A leucine in a loop, just beyond a helix and close to an arginine on a strand, marks the site that this nanobody is modelled to bind on a response regulator transcription factor from an Anaerolineae bacterium. All structures and binding effects here are computed, and none has been measured.

The target sequence is: MSKVRVILADNESQVRQALHILLDHEMNMLVVGEASDAESLVEQTQISLPDLVLLDWELPGLSPTDPLSTLRSTCPNLQVIALSDWPGGQRQAIKAGANAFVSKVDSPERLLNALHAMDTKIKNS

The starting nanobody is: QVQLVESGGGLVQAGGSLRLSCAASGFTSSNLVMRWYRQAPGKEREWVAAIVSDSGKTYYADSVKGRFTISRDNAKNTVYLQMNSLKPEDTAVYYCNVQEFINPRLSSSYWGQGTQVTVSA

Folding the sequences together gives this model.
Amino acid sequence: MSKVRVILADNESQVRQALHILLDHEMNMLVVGEASDAESLVEQTQISLPDLVLLDWELPGLSPTDPLSTLRSTCPNLQVIALSDWPGGQRQAIKAGANAFVSKVDSPERLLNALHAMDTKIKNS
Amino acid sequence: QVQLVESGGGLVQAGGSLRLSCAASGFTSSNLVMRWYRQAPGKEREWVAAIVSDSGKTYYADSVKGRFTISRDNAKNTVYLQMNSLKPEDTAVYYCNVQEFINPRLSSSYWGQGTQVTVSA
């Protein structure tokens, strides 16, 4: 059974560490890269060819108008969970092409539920 | 200990086909991204195709889509590049590359020595 290959994209190393710990307990998730800004996210996506990005919606250098197109030129079926401190950003994130949105101020269970739903979607695609 | 051995190159007329092989061994992880690159004389090395070993998902450069197929032997870490409808501009040394993901934060990249493909008009 193949694992979901994940990049963690957030400018704060402690956030990436917390996401790593969370994902280490998920049998079907494998972290294959990390990025602290949009440029490194593009590079990591090209290197690892991930299935999923956990993407800080405020990641430095992310295009305000078309944030995902460069990633999807490399990986057309790339799934994106947008993460934000601002819960009201959900509509904008989904409109911009994120596949899911999780507020960083919600419980970890919200992210876990999104990850499990994404796992099912990726395996059926 | 890691070894990548390419084979299958040669001289072929335009419109013909070749199949390249890369026998890969010595990896400790099953989490690999296997790629073909090529380098024509006087040009920079360019990426051609990739396959994710676990899922079998494939990726291609625009210049080869529909003509080249990357595949993998499930029983071996051998990757293939089936090259059809070859053109003189496909002439290059073709390199096998393997990116091994050892743990969540560490990967290593390995290169073969290359195999020459020459496509005559």
């Amino acid at each position: 059974m193949s694992k979901v290959r994940v990049i963690l994209a957030d400018n704060e190393s402690q956030v990436r560490q917390a996401l790593h710990i969370l994902l280490d307990h998920e049998m079907n998730m494998l972290v294959v890269g990390e990025a602290s800004d949009a440029e490194s996210l593009v590079e990591q996506t090209q290197i690892s060819l991930p299935d999923l990005v956990l993407l800080d919606w405020e990641l430095p250098g992310l295009s305000p108008t078309d944030p995902l197109s460069t990633l999807r030129s490399t990986c057309p079926n790339l799934q994106v969970i947008a993460l934000s401190d601002w819960p009201g950003g959900q509509r904008q994130a989904i409109k911009a092409g994120a596949n899911a949105f999780v507020s960083k101020v919600d419980s970890p269970e919200r992210l876990l539920n999104a990850l499990h739903a994404m796992d099912t979607k990726i395996k059926n695609s | 200990q890691v070894q990548l051995v390419e084979s299958g190159g040669g001289l072929v007329q335009a419109g013909g086909s070749l199949r390249l092989s890369c026998a890969a061994s010595g990896f400790t992880s099953s989490n690999l991204v296997m790629r073909w690159y090529r380098q024509a004389p006087g040009k920079e090395r360019e990426w051609v195709a990739a396959i994710v070993s676990d899922s079998g998902k494939t990726y291609y450069a625009d210049s080869v889509k529909g003509r080249f197929t990357i595949s993998r032997d499930n029983a071996k870490n051998t990757v293939y590049l089936q090259m059809n409808s070859l053109k003189p501009e496909d002439t290059a040394v073709y390199y096998c590359n393997v990116q091994e993901f050892i743990n969540p934060r560490l990967s290593s990249s390995y290169w073969g020595q290359g195999t020459q493909v020459t496509v005559s008009a």

Numbering is sequential along each chain, without antibody conventions. The leucine is the target's Leu49, initially flanked by Val52 and Tyr59 of the binder's CDR2. CDR1 reaches the target's Arg5, Leu30, Gln46 and Ile47, while CDR3 lies near Val31 and Val32. Each design mutates the template, the best sequence so far, and is compared with it.

Pro104Phe, in CDR3, is predicted to impair binding. The proline rests against the target's His20 and Val31. Phenylalanine keeps both, reaches Val32 and Glu34, and makes a backbone hydrogen bond with Val31. These added contacts do not explain the loss.

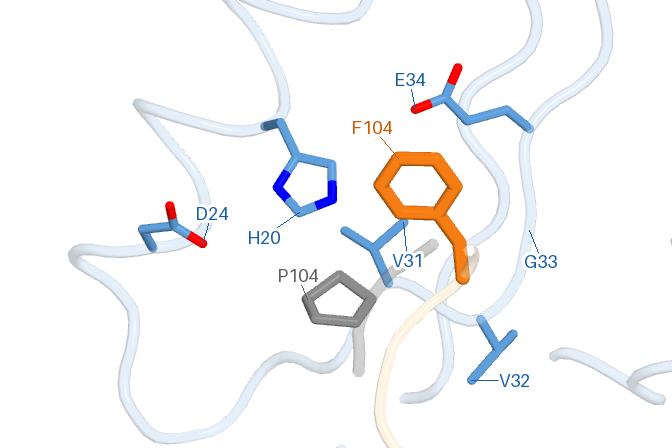
Pro104Phe near the target's His20, Val31, Val32 and Glu34, with the old side chain gray, the new one orange and target residues blue. Each close-up shows one of several predicted models, with close polar atoms joined by dashes; the text counts only contacts that most of the models share.

With Tyr59Asn, in CDR2, computed binding goes up. The tyrosine lies against the target's Leu49 and Cys75; the shorter amide keeps Leu49 and hydrogen-bonds to the Gln46 backbone. The binder also settles differently: its framework Trp47 meets Gln46, and its Arg35 trades the Gln46 backbone for a bond to Ser48, while its Asn31 loses a bond to Arg5. The benefit may come from this whole rearrangement. Asn59 enters the template.

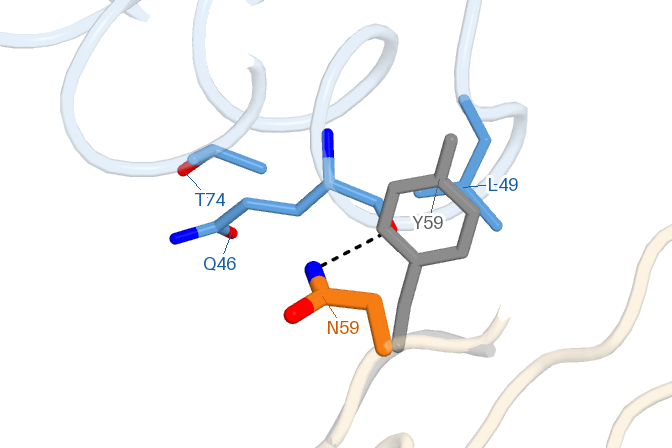
Tyr59Asn beside the target's Gln46, Leu49 and Thr74, with the old binder superposed on the new pose.

Ala50Val, also in CDR2, gives a much better predicted binder. Alanine only grazes the target's Ile47 and Leu49, whereas valine sits firmly against both, probably filling a hydrophobic gap. The binder's Pro104 gains contacts with Met29 and the Val31 backbone, although its Lys57 loses a salt bridge to Asp51. Val50 is kept.

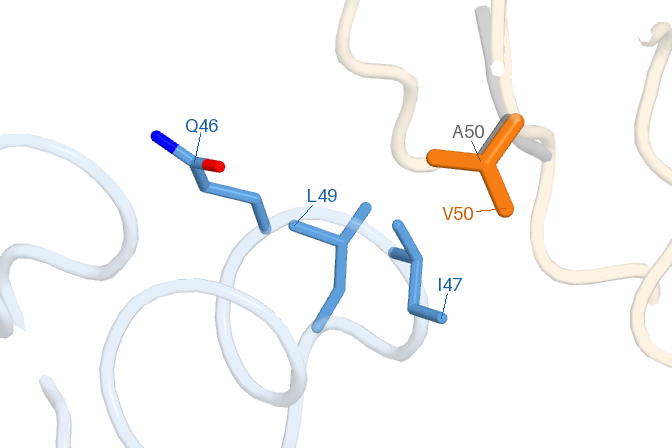
Ala50Val with the target's Gln46, Ile47 and Leu49.

Pro104Phe, made on this template, is predicted to destabilize the complex severely. The proline now nestles against the target's Asp24, Met27 and Met29, with a backbone bond to Val31. The mutant cannot be placed reliably, so its contacts are unknown; perhaps this loop arrangement cannot accommodate the ring.

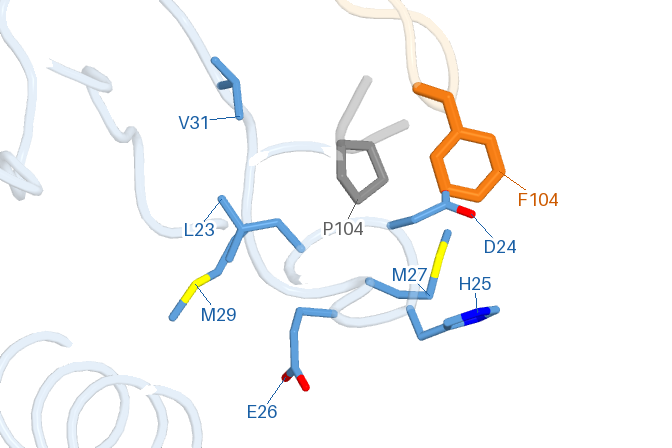
Pro104Phe superposed on the earlier design's pose, near the target's Asp24, Met27, Met29 and Val31.

Lys57Arg + Asn103Lys + Leu106Gly is computed to be favorable. In CDR2, Lys57 only brushes the target's Leu49, while arginine lies along it, bonds to its backbone and pairs with Asp51. In CDR3, Asn103 hardly reaches Leu30; lysine rests on it and hydrogen-bonds to the backbone of Leu23, Glu26 and Met29, where carbonyls at a helix end would suit a positive charge. Gly106 skims His20, whereas the leucine had no lasting partner, and Pro104 lets go of Met29 and Val31. This design cannot apportion the credit, and all three mutations carry forward.

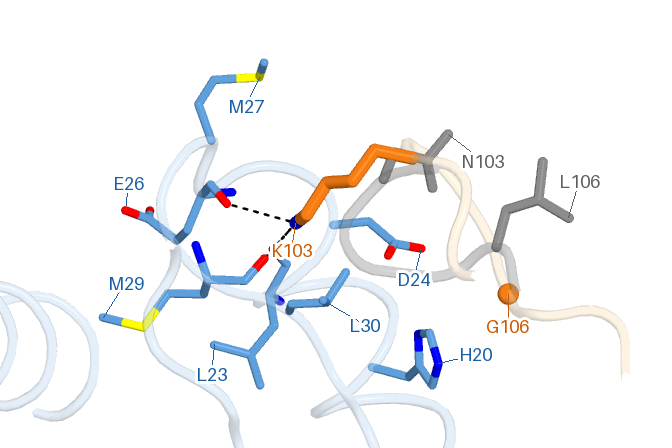
Asn103Lys and Leu106Gly near the target's His20, Leu23, Glu26, Met29 and Leu30.

The reversion Arg57Lys leaves computed binding essentially unchanged. Lysine gives up the contacts with the target's Leu49 but retains the Asp51 salt bridge. Charge seems to be what counts, and the preceding gain probably came from CDR3. The template keeps arginine.

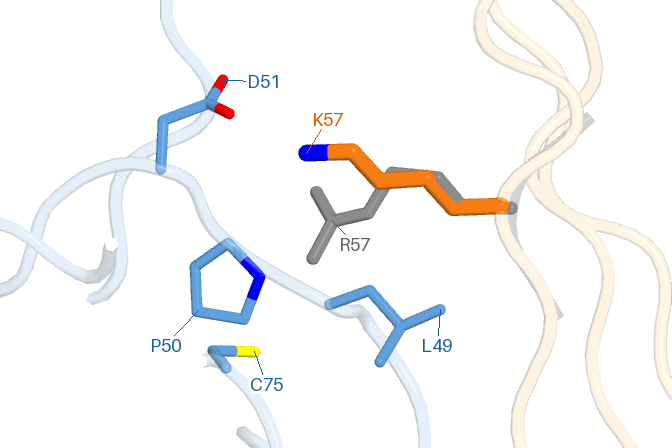
Arg57Lys with the target's Leu49 and Asp51.

Gly106Ser is computed to be neutral. The faint contact with the target's His20 disappears, as does that between the binder's Lys103 and Leu30, and neither appears essential.

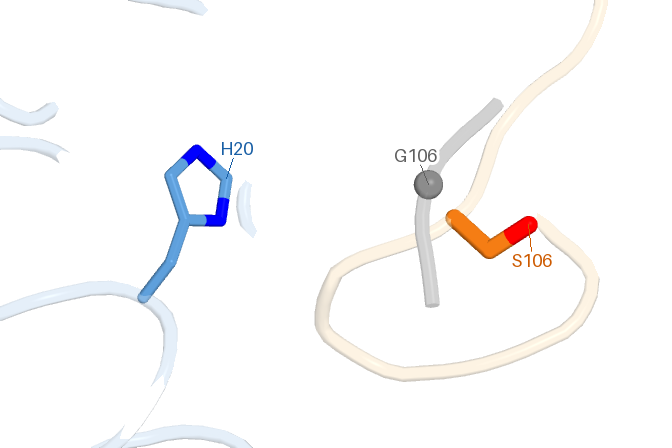
Gly106Ser near the target's His20.

Val52Glu, in CDR2, makes a poorer predicted binder. Valine touches both Arg5 and Leu49 of the target. Glutamate forms a salt bridge with Arg5 but abandons Leu49, as does the binder's Asn59. The ion pair apparently does not repay the lost nonpolar cover.

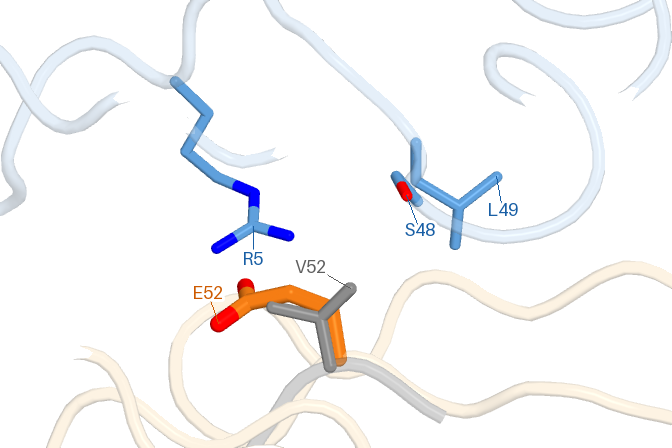
Val52Glu with the target's Arg5, Ser48 and Leu49.

Pro104Arg has little effect on computed binding. In this template the proline scarcely meets the target's Asp24. Arginine leans against it without forming a salt bridge, and the binder's Lys103 exchanges its Leu30 contact for one with Asp24.

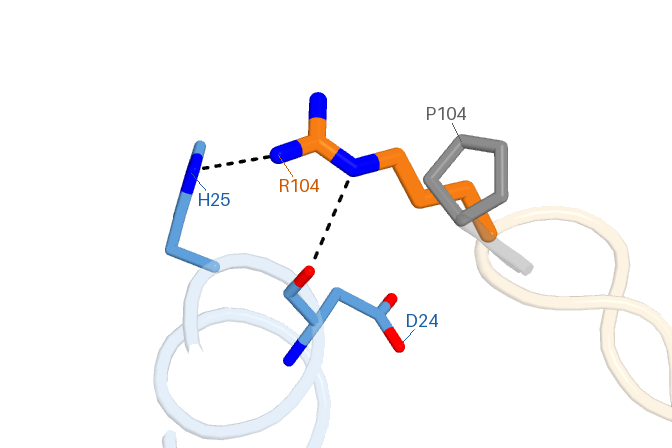
Pro104Arg beside the target's Asp24 and His25.

Computed binding goes down sharply with Asp54Thr, in CDR2. Aspartate hydrogen-bonds to the target's Ser2, while threonine finds no stable partner. The binder's Arg35 also loosens from Ile47, and its Lys103 from Leu30. The penalty seems large for that bond alone, so aspartate may also support the loop's shape or complement the target's nearby Lys3.

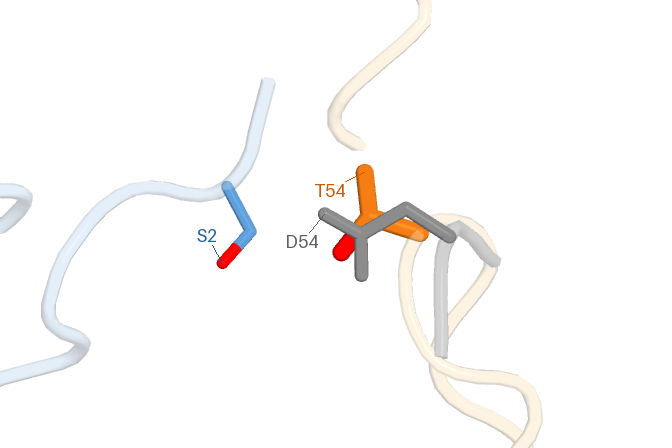
Asp54Thr near the target's Ser2.

Arg57Ile is predicted to impair binding greatly. Isoleucine still contacts the target's Leu49, but can make neither the backbone hydrogen bond nor the Asp51 salt bridge, and a new contact between the binder's Phe101 and Val31 does not compensate. Since lysine is tolerated, the missing positive charge is the likely cause.

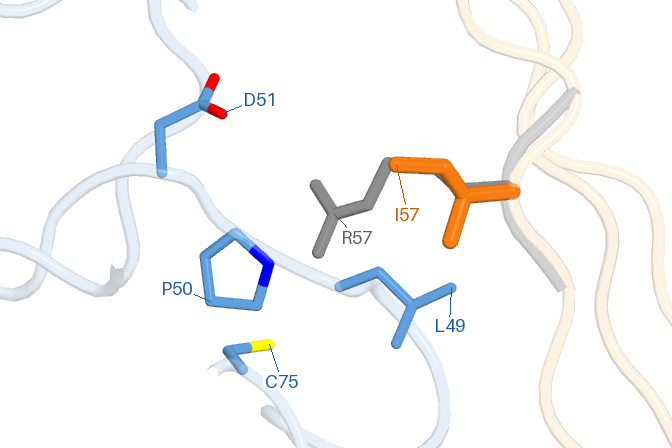
Arg57Ile with the target's Leu49 and Asp51.

Pro104Tyr yields a predicted binder on a par with the template. Unlike the barely engaged proline, tyrosine lies against the target's Asp24 and bonds to its backbone, while Lys103 again swaps Leu30 for Asp24. Phenylalanine was costly in earlier templates, so tolerance of a ring may depend on the remodelled CDR3, or on the hydroxyl.

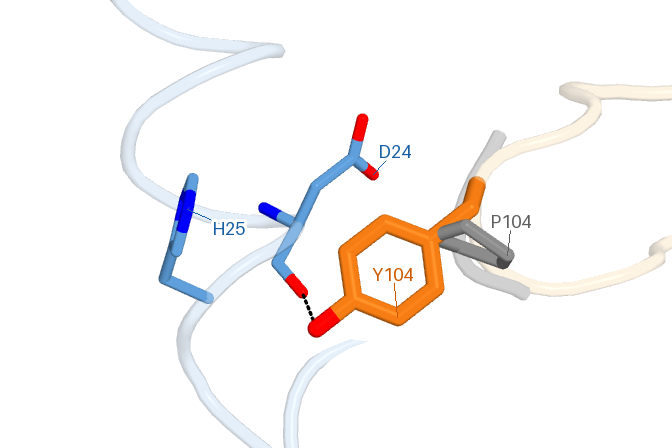
Pro104Tyr beside the target's Asp24 and His25.

With Gly106Ala, computed binding holds steady. Only the marginal touch on the target's His20 is lost, suggesting that this position does not need glycine's flexibility.

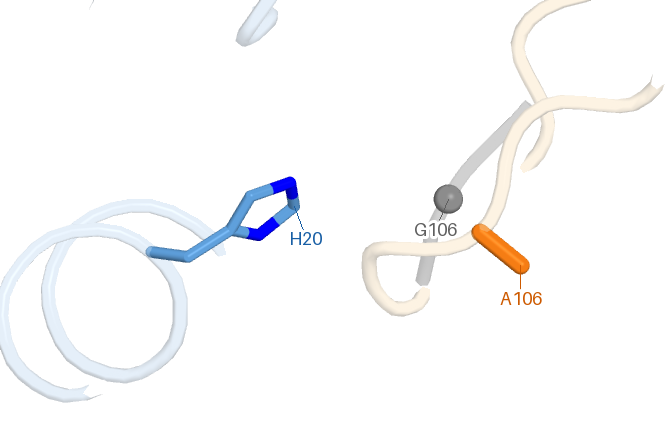
Gly106Ala near the target's His20.

Arg35Tyr, in CDR1, is computed to be strongly unfavorable. Both side chains rest on the target's Ile47 and bond to its backbone, but only arginine also bonds to Ser48. The binder's Lys103 slips off Leu30 too. A guanidinium can donate hydrogen bonds in several directions at this helix end, which a hydroxyl probably cannot match.

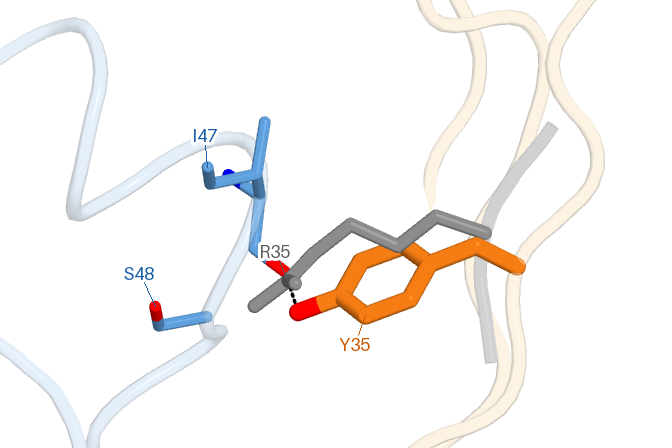
Arg35Tyr with the target's Ile47 and Ser48.

Thr58Arg neither raises nor lowers computed binding appreciably. Either residue merely grazes the target's Leu49, so this CDR2 side chain probably points away from the interface.

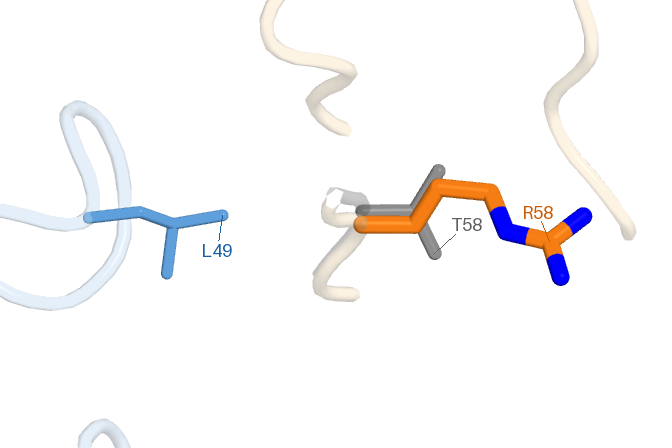
Thr58Arg near the target's Leu49.

Gly106Tyr makes no real difference to predicted binding. The ring turns a glancing contact with the target's His20 into a full one, but this peripheral surface seems to offer little reward.

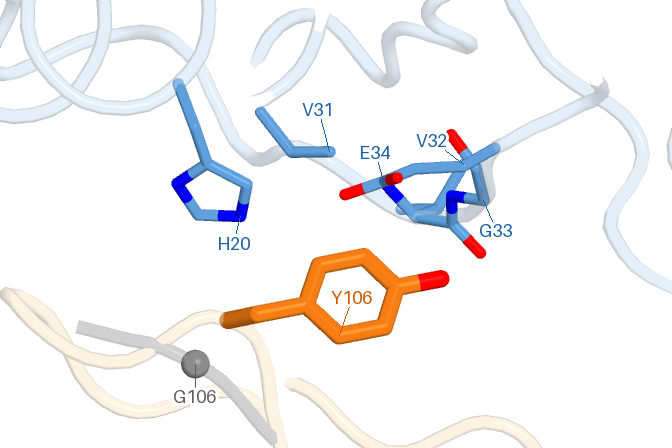
Gly106Tyr with the target's His20, Val31, Val32 and Glu34.

Asn31Asp, in CDR1, is predicted to stabilize the complex. Aspartate preserves the asparagine's contact with the target's Leu30 and adds a salt bridge to Lys3. Having nearly the same shape, it plausibly gains an ion pair without sacrificing fit. Asp31 joins the template.

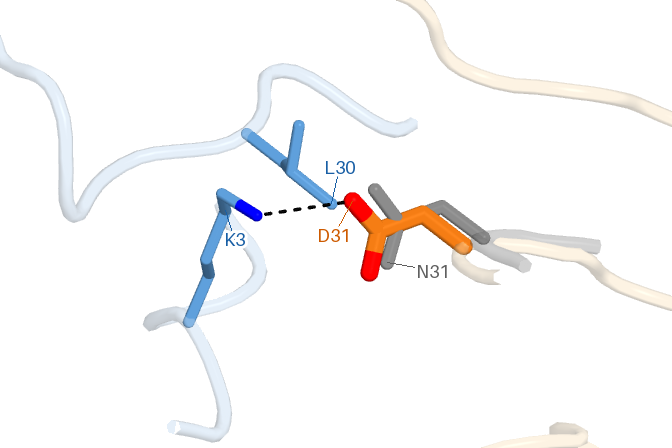
Asn31Asp with the target's Lys3 and Leu30.

Val50Leu + Val52Glu + Pro104His gives a far poorer predicted binder, which docks differently. Leu50 leaves the target's Ile47 and Leu49 for Val32. Glu52 pairs with Arg5 and contacts Leu30 in place of Leu49, and His104 brushes Met1 instead of Asp24. Val52Glu is unfavorable alone, but each mutation's share here is unresolved. Losing both valines from Leu49 may well unseat the binder.

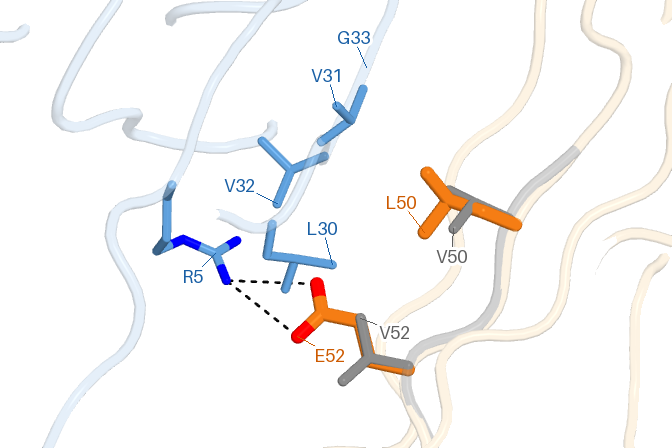
Val50Leu and Val52Glu near the target's Arg5, Leu30 and Val32, with the old binder superposed on the new pose.

The best design overall carries Asn31Asp + Ala50Val + Lys57Arg + Tyr59Asn + Asn103Lys + Leu106Gly. It is a much better predicted binder than the starting nanobody, and its interface is modelled with confidence.

Its sequence is: QVQLVESGGGLVQAGGSLRLSCAASGFTSSDLVMRWYRQAPGKEREWVAVIVSDSGRTNYADSVKGRFTISRDNAKNTVYLQMNSLKPEDTAVYYCNVQEFIKPRGSSSYWGQGTQVTVSA

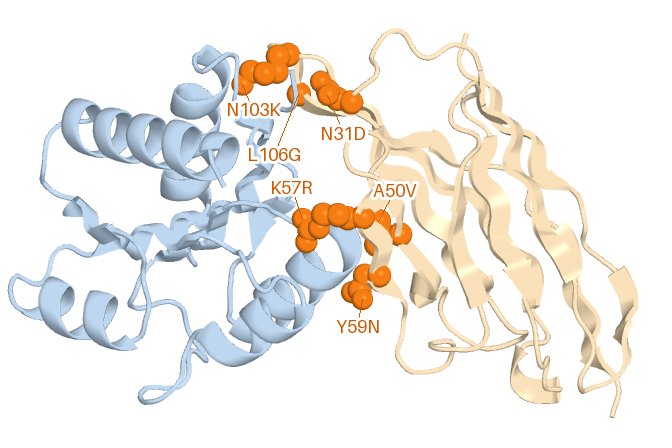
The final complex, with the target pale blue, the binder pale orange and side chains that differ from the start as orange spheres.

For this target, the predictions favor compact hydrophobic cover of Ile47 and Leu49, supplied by the binder's Val50 and Val52, with polar partners around it. On the binder, that means arginine at 35 for the Ile47 backbone and Ser48, asparagine at 59 for the Gln46 backbone, and arginine or lysine at 57 for Asp51. Aspartates at 31 and 54 suit the target's Lys3 and Ser2. Lysine at 103 probably helps by engaging the backbone of Leu23, Glu26 and Met29, though it is never tested alone.

Binder positions 58 and 106 accept the substitutions tried without predicted gain, as does 104 for arginine and tyrosine once CDR3 is remodelled. The predictions argue against glutamate at 52, isoleucine at 57, tyrosine at 35, threonine at 54 and, at least in the earlier templates, phenylalanine at 104. A new salt bridge appears most useful when it leaves the existing nonpolar contacts intact.